# Reading a minibinder's interface with ISPpu13

A tryptophan near the end of the target chain is the landmark of this site. With a phenylalanine and several leucines it forms a nonpolar surface, bordered by an arginine at one end and acidic residues at the other. The target is ISPpu13, a transposase Orf3 family protein from Parasutterella excrementihominis, and the binder has 66 residues and three helices.

Target sequence: MERSQRERLTEELTLVLLYLTSFTEKQCPNVRMAWKTHDWTALDDLAEDGFMVPPHNRKNYTRYLTDEGVEKAKELLEQIGPSLGFKKEDWGD

Starting binder: FFRFSRENLKETLKEMEKIFAEFGGDPEFFEFLKEEAKDGDEESLTVAQDGFEIFFILAARKAKKS

Here is the predicted structure of the unmutated complex.
Amino acid sequence: MERSQRERLTEELTLVLLYLTSFTEKQCPNVRMAWKTHDWTALDDLAEDGFMVPPHNRKNYTRYLTDEGVEKAKELLEQIGPSLGFKKEDWGD
Amino acid sequence: FFRFSRENLKETLKEMEKIFAEFGGDPEFFEFLKEEAKDGDEESLTVAQDGFEIFFILAARKAKKS
């Protein structure tokens, strides 16, 4: 497996993790938020690809998924979830 | 939360294999993650860590629904 393949795989897995650990606040129900717990390179790639809002300030640990990012995460889970032994009911809201 | 230990990698993978099979996961996908974890390259370890983290999040969600 080439290094660029692993970098892309890491980006995709990071997006799935952000989605699965994401939450909404009562004040902002249409905004999906996640905490910074992942590789900086993957987060930068997600922002470049339009799946995450670029951070305004590096001191801000809150990350915001775009609508495209949420949809992409769901697509990736359709591919990965069954391989892990799960169904859509297990990861959907 | 879950994190690989180099000292306990073999035992950790054995435990994960049993749990993974109980959920009906594809053994080929588990072998892929296991090979990534054994590779010692930081990118490969990150892939394995992320893959298993996704698994345990979904497993925990399913257990809470029962």

All structures and binding effects described here are computed, not measured in a laboratory.

The binder's third helix lies along target L9, L13, L17 and L20 and reaches F86 and the landmark W91. Its first two helices add phenylalanines to the interface, while binder E36 and D39 form salt bridges with target R6. Each trial makes one or more replacements in the baseline, meaning the best binder so far.

## Along the target's leucine-rich surface

Trial 1 makes D50E, and the binder bearing it is predicted to stick to the target better than the baseline. In helix 3, the aspartate rests against target L13 and L17. Glutamate, one methylene longer, keeps those contacts and hydrogen bonds to the side chain and backbone of target T14. The extra reach plausibly outweighs a hydrogen bond lost between binder R61 and the target's W91 backbone. D50E is carried forward.

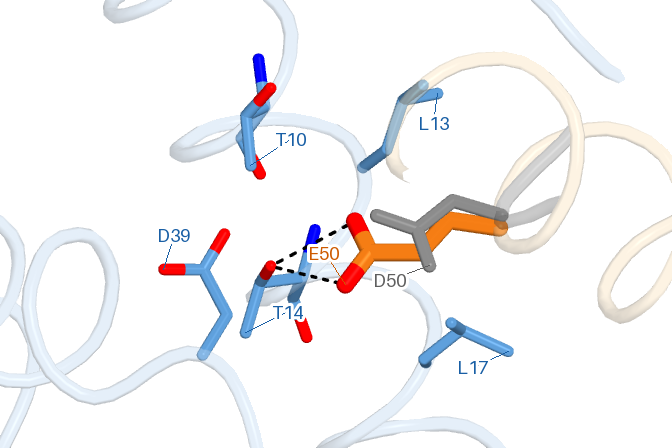
D50E near T10, L13, T14 and L17 of the target, with the old side chain gray, the new one orange and target residues blue. Each close-up shows one of several predicted models, with close polar atoms joined by dashes; some don't hold up in repeat predictions, and the text doesn't count them.

In trial 2, the F29L+I54N+L58V variant suffers a large loss of predicted affinity. In the baseline, binder F29 in helix 2 meets target S83 and L84. In helix 3, I54 sits among target L13, V16, L17 and L84, and binder L58 meets target L20, F86 and W91. The variant cannot be placed reliably. Shrinking two nonpolar side chains and making another polar probably undermines this core, though their effects cannot be separated. The baseline stands.

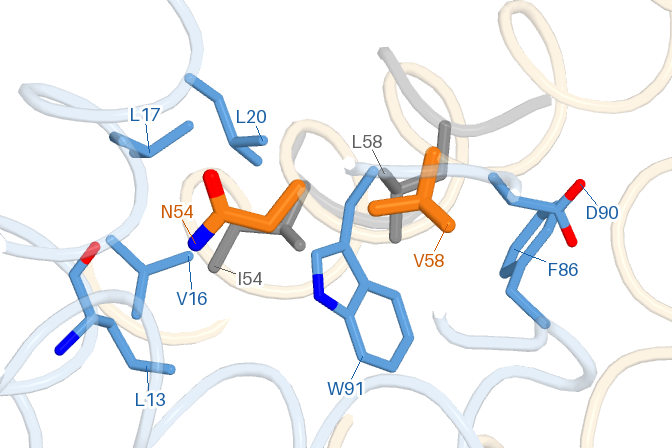
I54N and L58V laid onto the earlier design's pose, near target L13, V16, L17, L20, F86 and W91.

For F32L, in trial 3, computed binding is lower. The phenylalanine reaches from helix 2 to target L9, whereas leucine finds no lasting partner, and binder I54 also loses target L84. The larger ring seems necessary to span the gap, and F32 stays.

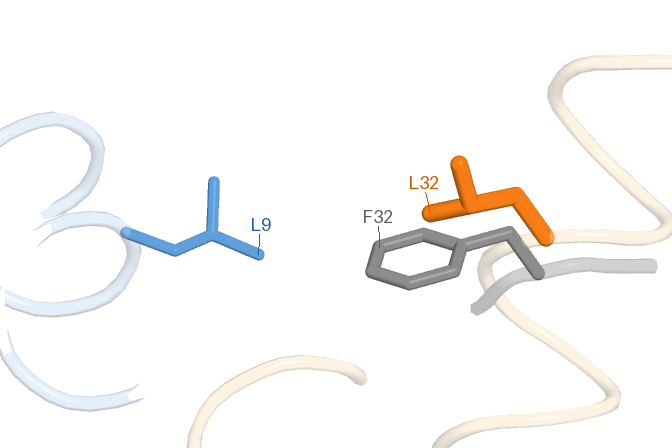
F32L beside target L9.

After F20M+F23Y+E50T, in trial 4, predicted affinity is about the same. In helix 1, M20 gives up the phenylalanine's contact with target L84, while Y23 keeps a ring against target F86. Binder T50 retains target L13 but loses T14 and L17, and binder E43 gains a salt bridge to target R3. Either gains and losses cancel or the lost contacts are dispensable. None of these replacements is kept.

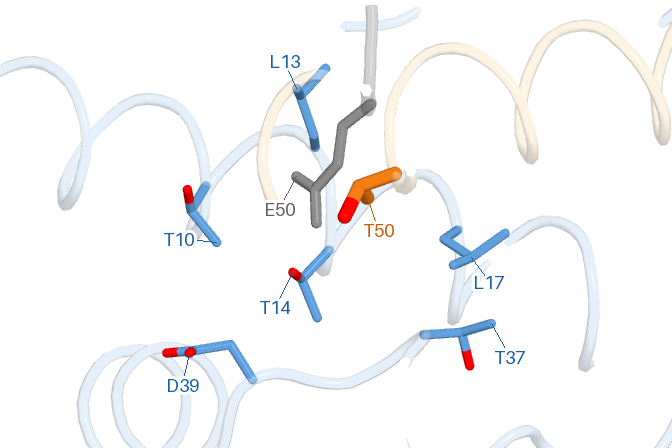
E50T with target T10, L13, T14 and L17.

## The charged borders and the pocket at target F86

Trial 5, D41E+S44A+K62R, stabilizes the modelled complex. Late in helix 3, K62 lies against target F86 and D90. Arginine keeps the F86 contact, forms a salt bridge with D90 and hydrogen bonds to the target's G85 backbone, as its broad guanidinium group can serve several partners. At the other border, binder A44 trades serine's hydrogen bond to target R6 for packing, and loop residue E41 newly grazes that arginine. R62 is a tempting explanation, but it is not isolated here. All three replacements join the baseline.

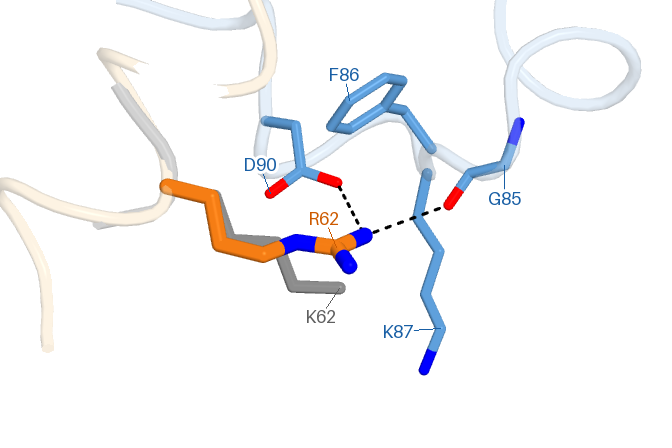
K62R with target G85, F86, K87 and D90.

In trial 6, the L58M replacement decreases the binder's expected affinity. Both side chains touch target F86 and W91, but methionine exchanges target L20 for L84. Since both are nonpolar, shape is the likely difference: branched leucine may fit this pocket better than a flexible, unbranched chain. L58 remains.

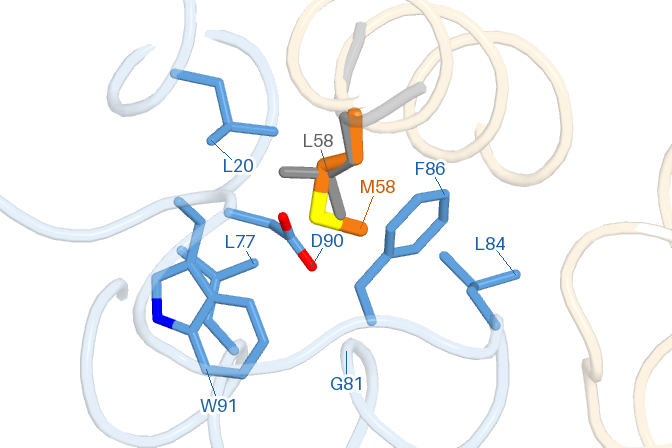
L58M among target L20, L77, L84, F86 and W91.

The binder bearing F20M+V47L+E50K, in trial 7, is predicted to hold the target less well than the baseline. Locally, little looks amiss: M20 keeps target L84, L47 in helix 3 adds target L13, and K50 still hydrogen bonds to target T14, though no longer to its backbone. Elsewhere, binder D26 loses its backbone hydrogen bond to target S83, and binder I54 parts from target L84. These distant losses may matter, but no single replacement can be blamed. The set is dropped.

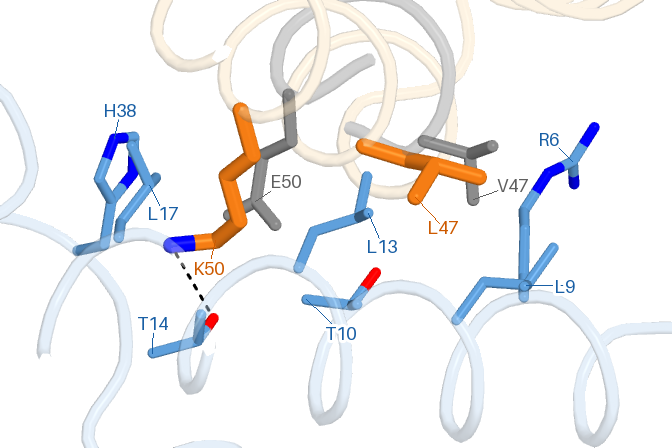
E50K and V47L with target R6, L9, T10, L13, T14 and L17.

In trial 8, the R62F variant loses predicted affinity. Phenylalanine only brushes target F86 and D90, and cannot supply arginine's salt bridge or its hydrogen bond to target G85. Binder A59 also loses target F86, and a new bridge from binder K65 to target D90 apparently fails to compensate. This border seems to suit a positive hydrogen-bond donor, and R62 is retained.

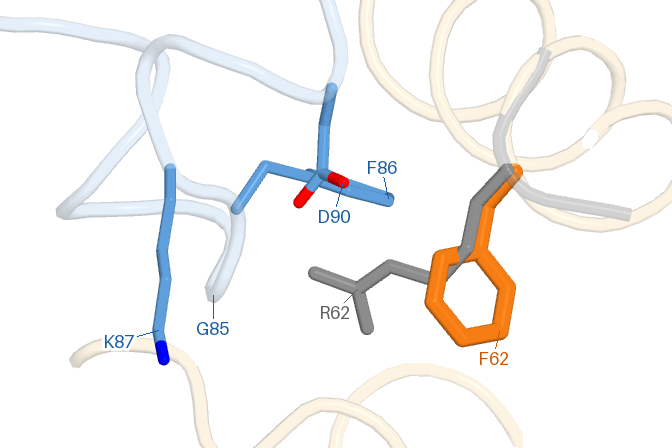
R62F beside target G85, F86, K87 and D90.

For E41D+E50D+R62K, in trial 9, modelled binding is lower. These reversions leave S44A as the only difference from the start. Binder D50 loses the hydrogen bonds to target T14, and K62 loses the bond to target G85 and the bridge to D90. Binder V47 and E53 also slip from target R6 and L17, respectively. D41 gains a salt bridge to target R6, but the longer side chains do better as a group and stay.

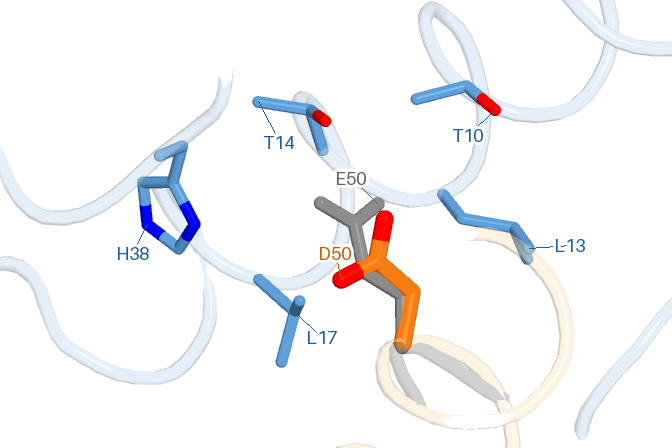
E50D near target T10, L13, T14 and L17.

After D39W, in trial 10, computed affinity is lower. The binder's D39, in helix 2, pairs with target R6, whereas tryptophan makes only glancing contact with it. Binder E53 again loses target L17. Removing the charge pair is the simplest explanation, and the aspartate is kept.

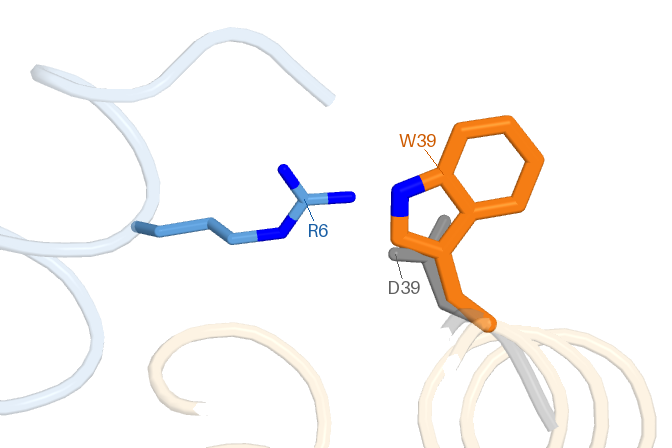
D39W beside target R6, with the old binder laid onto the new pose.

## The middle of binder helix 3

Trial 11, E50Q, leaves the predicted stability of the complex about unchanged. Glutamine keeps target L13 and L17, adds T10 and still hydrogen bonds to the T14 side chain. The bond to that residue's backbone disappears, as does binder E53's contact with target L17. Because glutamine is similar in length but neutral, negative charge appears unnecessary at position 50. The baseline keeps E50.

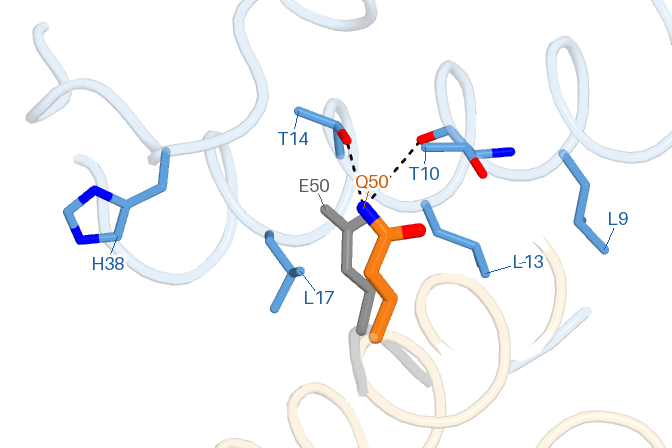
E50Q with target T10, L13, T14 and L17.

In trial 12, E36V+E53D+L58Y sharply decreases the binder's predicted affinity. The baseline uses E36 to pair with target R6, E53 to cover target L17 and L58 to fill the pocket at target W91. No dependable arrangement emerges for the variant, so its contacts are unknown. A missing salt bridge and a bulky, hydroxyl-bearing ring in the pocket are both plausible causes. Nothing is carried forward.

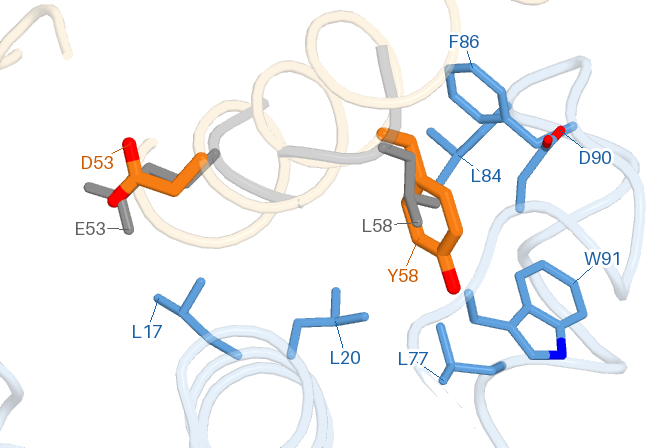
L58Y and E53D with target L17, L20, L84, F86 and W91.

The binder bearing E53D+L58R+R62S, in trial 13, is expected to stick far worse than the baseline. Its position on the target is again uncertain. Arginine would bring a charge into leucine's nonpolar pocket, serine is probably too short to reach target G85 and D90, and aspartate shortens the side chain that meets target L17. Any of these could contribute, and all are discarded.

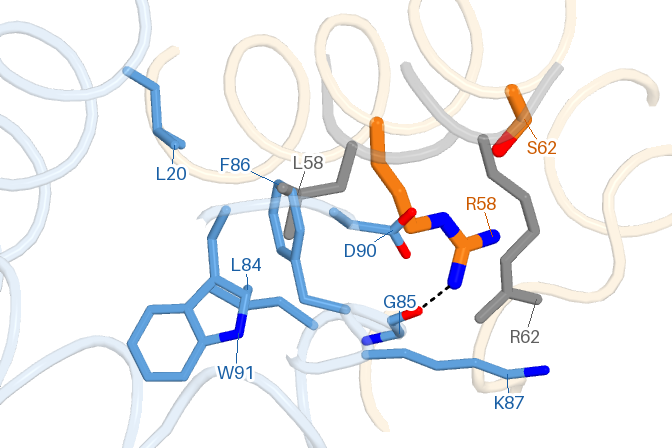
L58R and R62S with target L20, G85, F86, D90 and W91.

## Around target S83 and L84

In trial 14, the F23S+F29W+L58F variant loses a great deal of computed affinity. S23 abandons the ring contact with target F86. The enlarged residues actually gain neighbours: W29 adds target I80, and F58 adds target L77 and L84. Yet binder I54 loses target L84, and binder A59 loses target F86. The bigger rings may displace nearby packing, or the missing F23 may dominate. Touching more residues need not mean fitting better, and the baseline is unchanged.

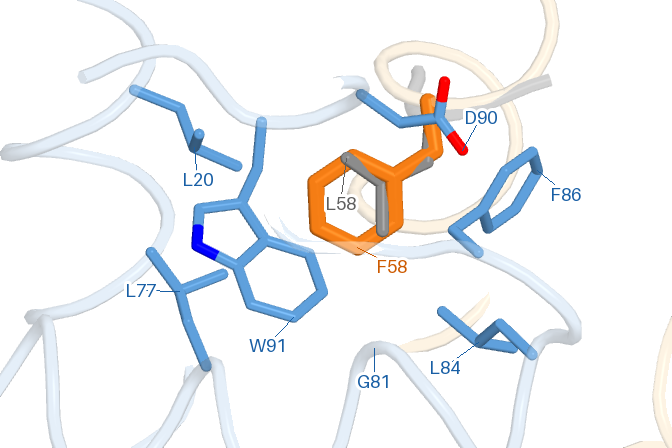
L58F among target L20, L77, L84, F86 and W91.

For D26W, in trial 15, predicted binding is lower. D26, in the loop after helix 1, rests on target S83, and their backbones share a hydrogen bond. Tryptophan makes no persistent contact. Binder F20 and I54 both lose target L84, although binder P27 picks it up and R62 adds packing with target D90. A side chain can influence a backbone bond by shaping its loop, which may be what happens here. D26 stays.

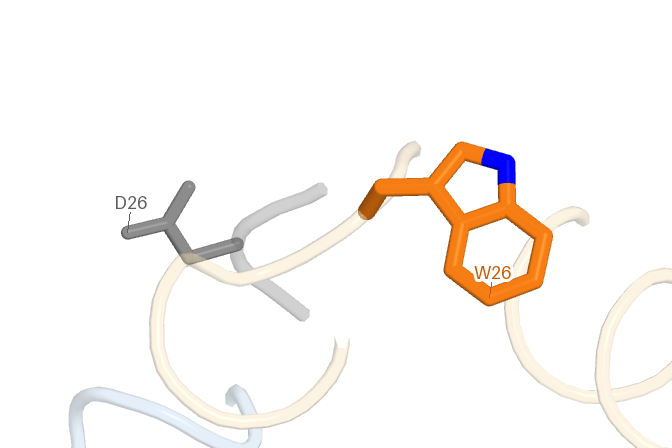
D26W with the old binder laid onto the new pose and no target residue near enough to draw.

## The start of binder helix 3

After F1Q+T12Q+V47L, in trial 16, modelled affinity is higher. Valine touches target R6 and L9, while the longer leucine lies against target L9, T10 and L13. At the binder's N terminus, Q1 newly skims target T37, and position 12 in helix 1 has no stable target contact before or after. Better packing by L47 is plausible, but it also appears in the unfavorable trial 7, so its companions matter. All three replacements enter the baseline.

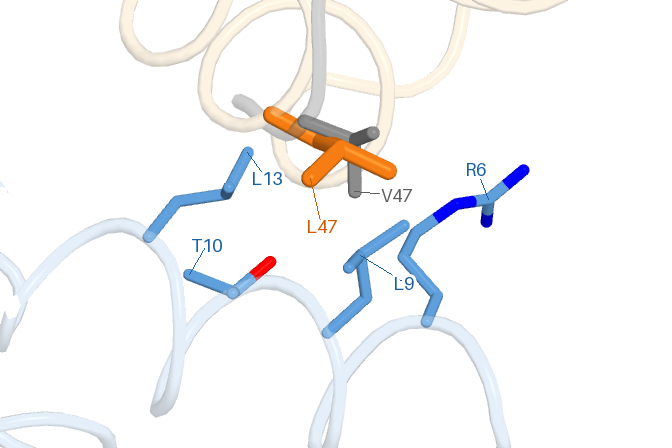
V47L with target R6, L9, T10 and L13.

Trial 17, E43S+E50T+G51A, is predicted to stabilize the complex. Binder E43 sits near the like charge of target E7, and serine removes that pairing while hydrogen bonding to target R6. T50 keeps only target L13, and A51, like glycine, scarcely reaches target L13 and L84. Binder F29 loses target I80, and L47 loses target T10. Relief of repulsion and alanine's greater helix preference may outweigh these losses, though neither is tested alone. The hydrogen bonds to target T14 are evidently dispensable in this setting. The replacements are kept.

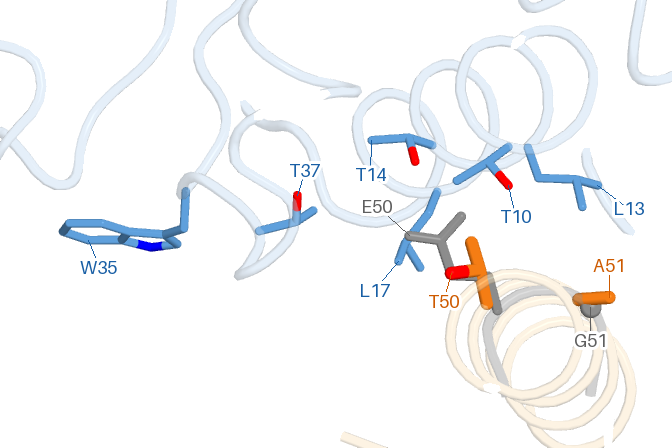
E50T and G51A near target T10, L13, T14 and L17.

## The interface as a whole

The best design comes from trial 17 and is predicted to bind far better than the start, with a confidently modelled interface. It carries F1Q+T12Q+D41E+E43S+S44A+V47L+D50T+G51A+K62R.

Final binder: QFRFSRENLKEQLKEMEKIFAEFGGDPEFFEFLKEEAKDGEESALTLAQTAFEIFFILAARRAKKS

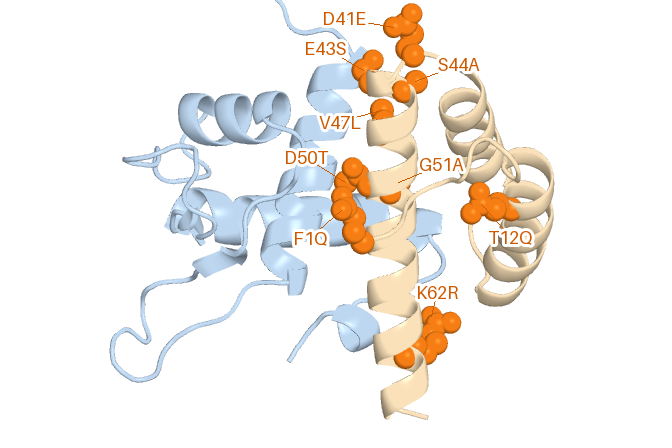
The final complex, with the target pale blue, the binder pale orange and side chains that differ from the start as orange spheres.

The predictions favor a closely fitted nonpolar core. Binder L47, I54, F55, I57 and L58 cover the target's leucines, F86 and W91, supported by binder F20, F23, F29 and F32. Single replacements favor phenylalanine over leucine at 32 and leucine over methionine at 58. Every set with a smaller, aromatic or charged residue at 58 fares far worse, although each includes other changes.

At the borders, the predictions favor complementary polar groups: binder E36 and D39 against target R6, arginine at 62 against target G85 and D90, and aspartate at 26 in the loop beside target S83. A large aromatic residue at 26, 39 or 62 lowers predicted affinity and is best avoided. Small neutral residues at 43, 44 and 51 are supported only as parts of combinations. Position 50 is more tolerant: glutamate outperforms aspartate, glutamine does about as well as glutamate, and threonine serves alongside suitable neighbours.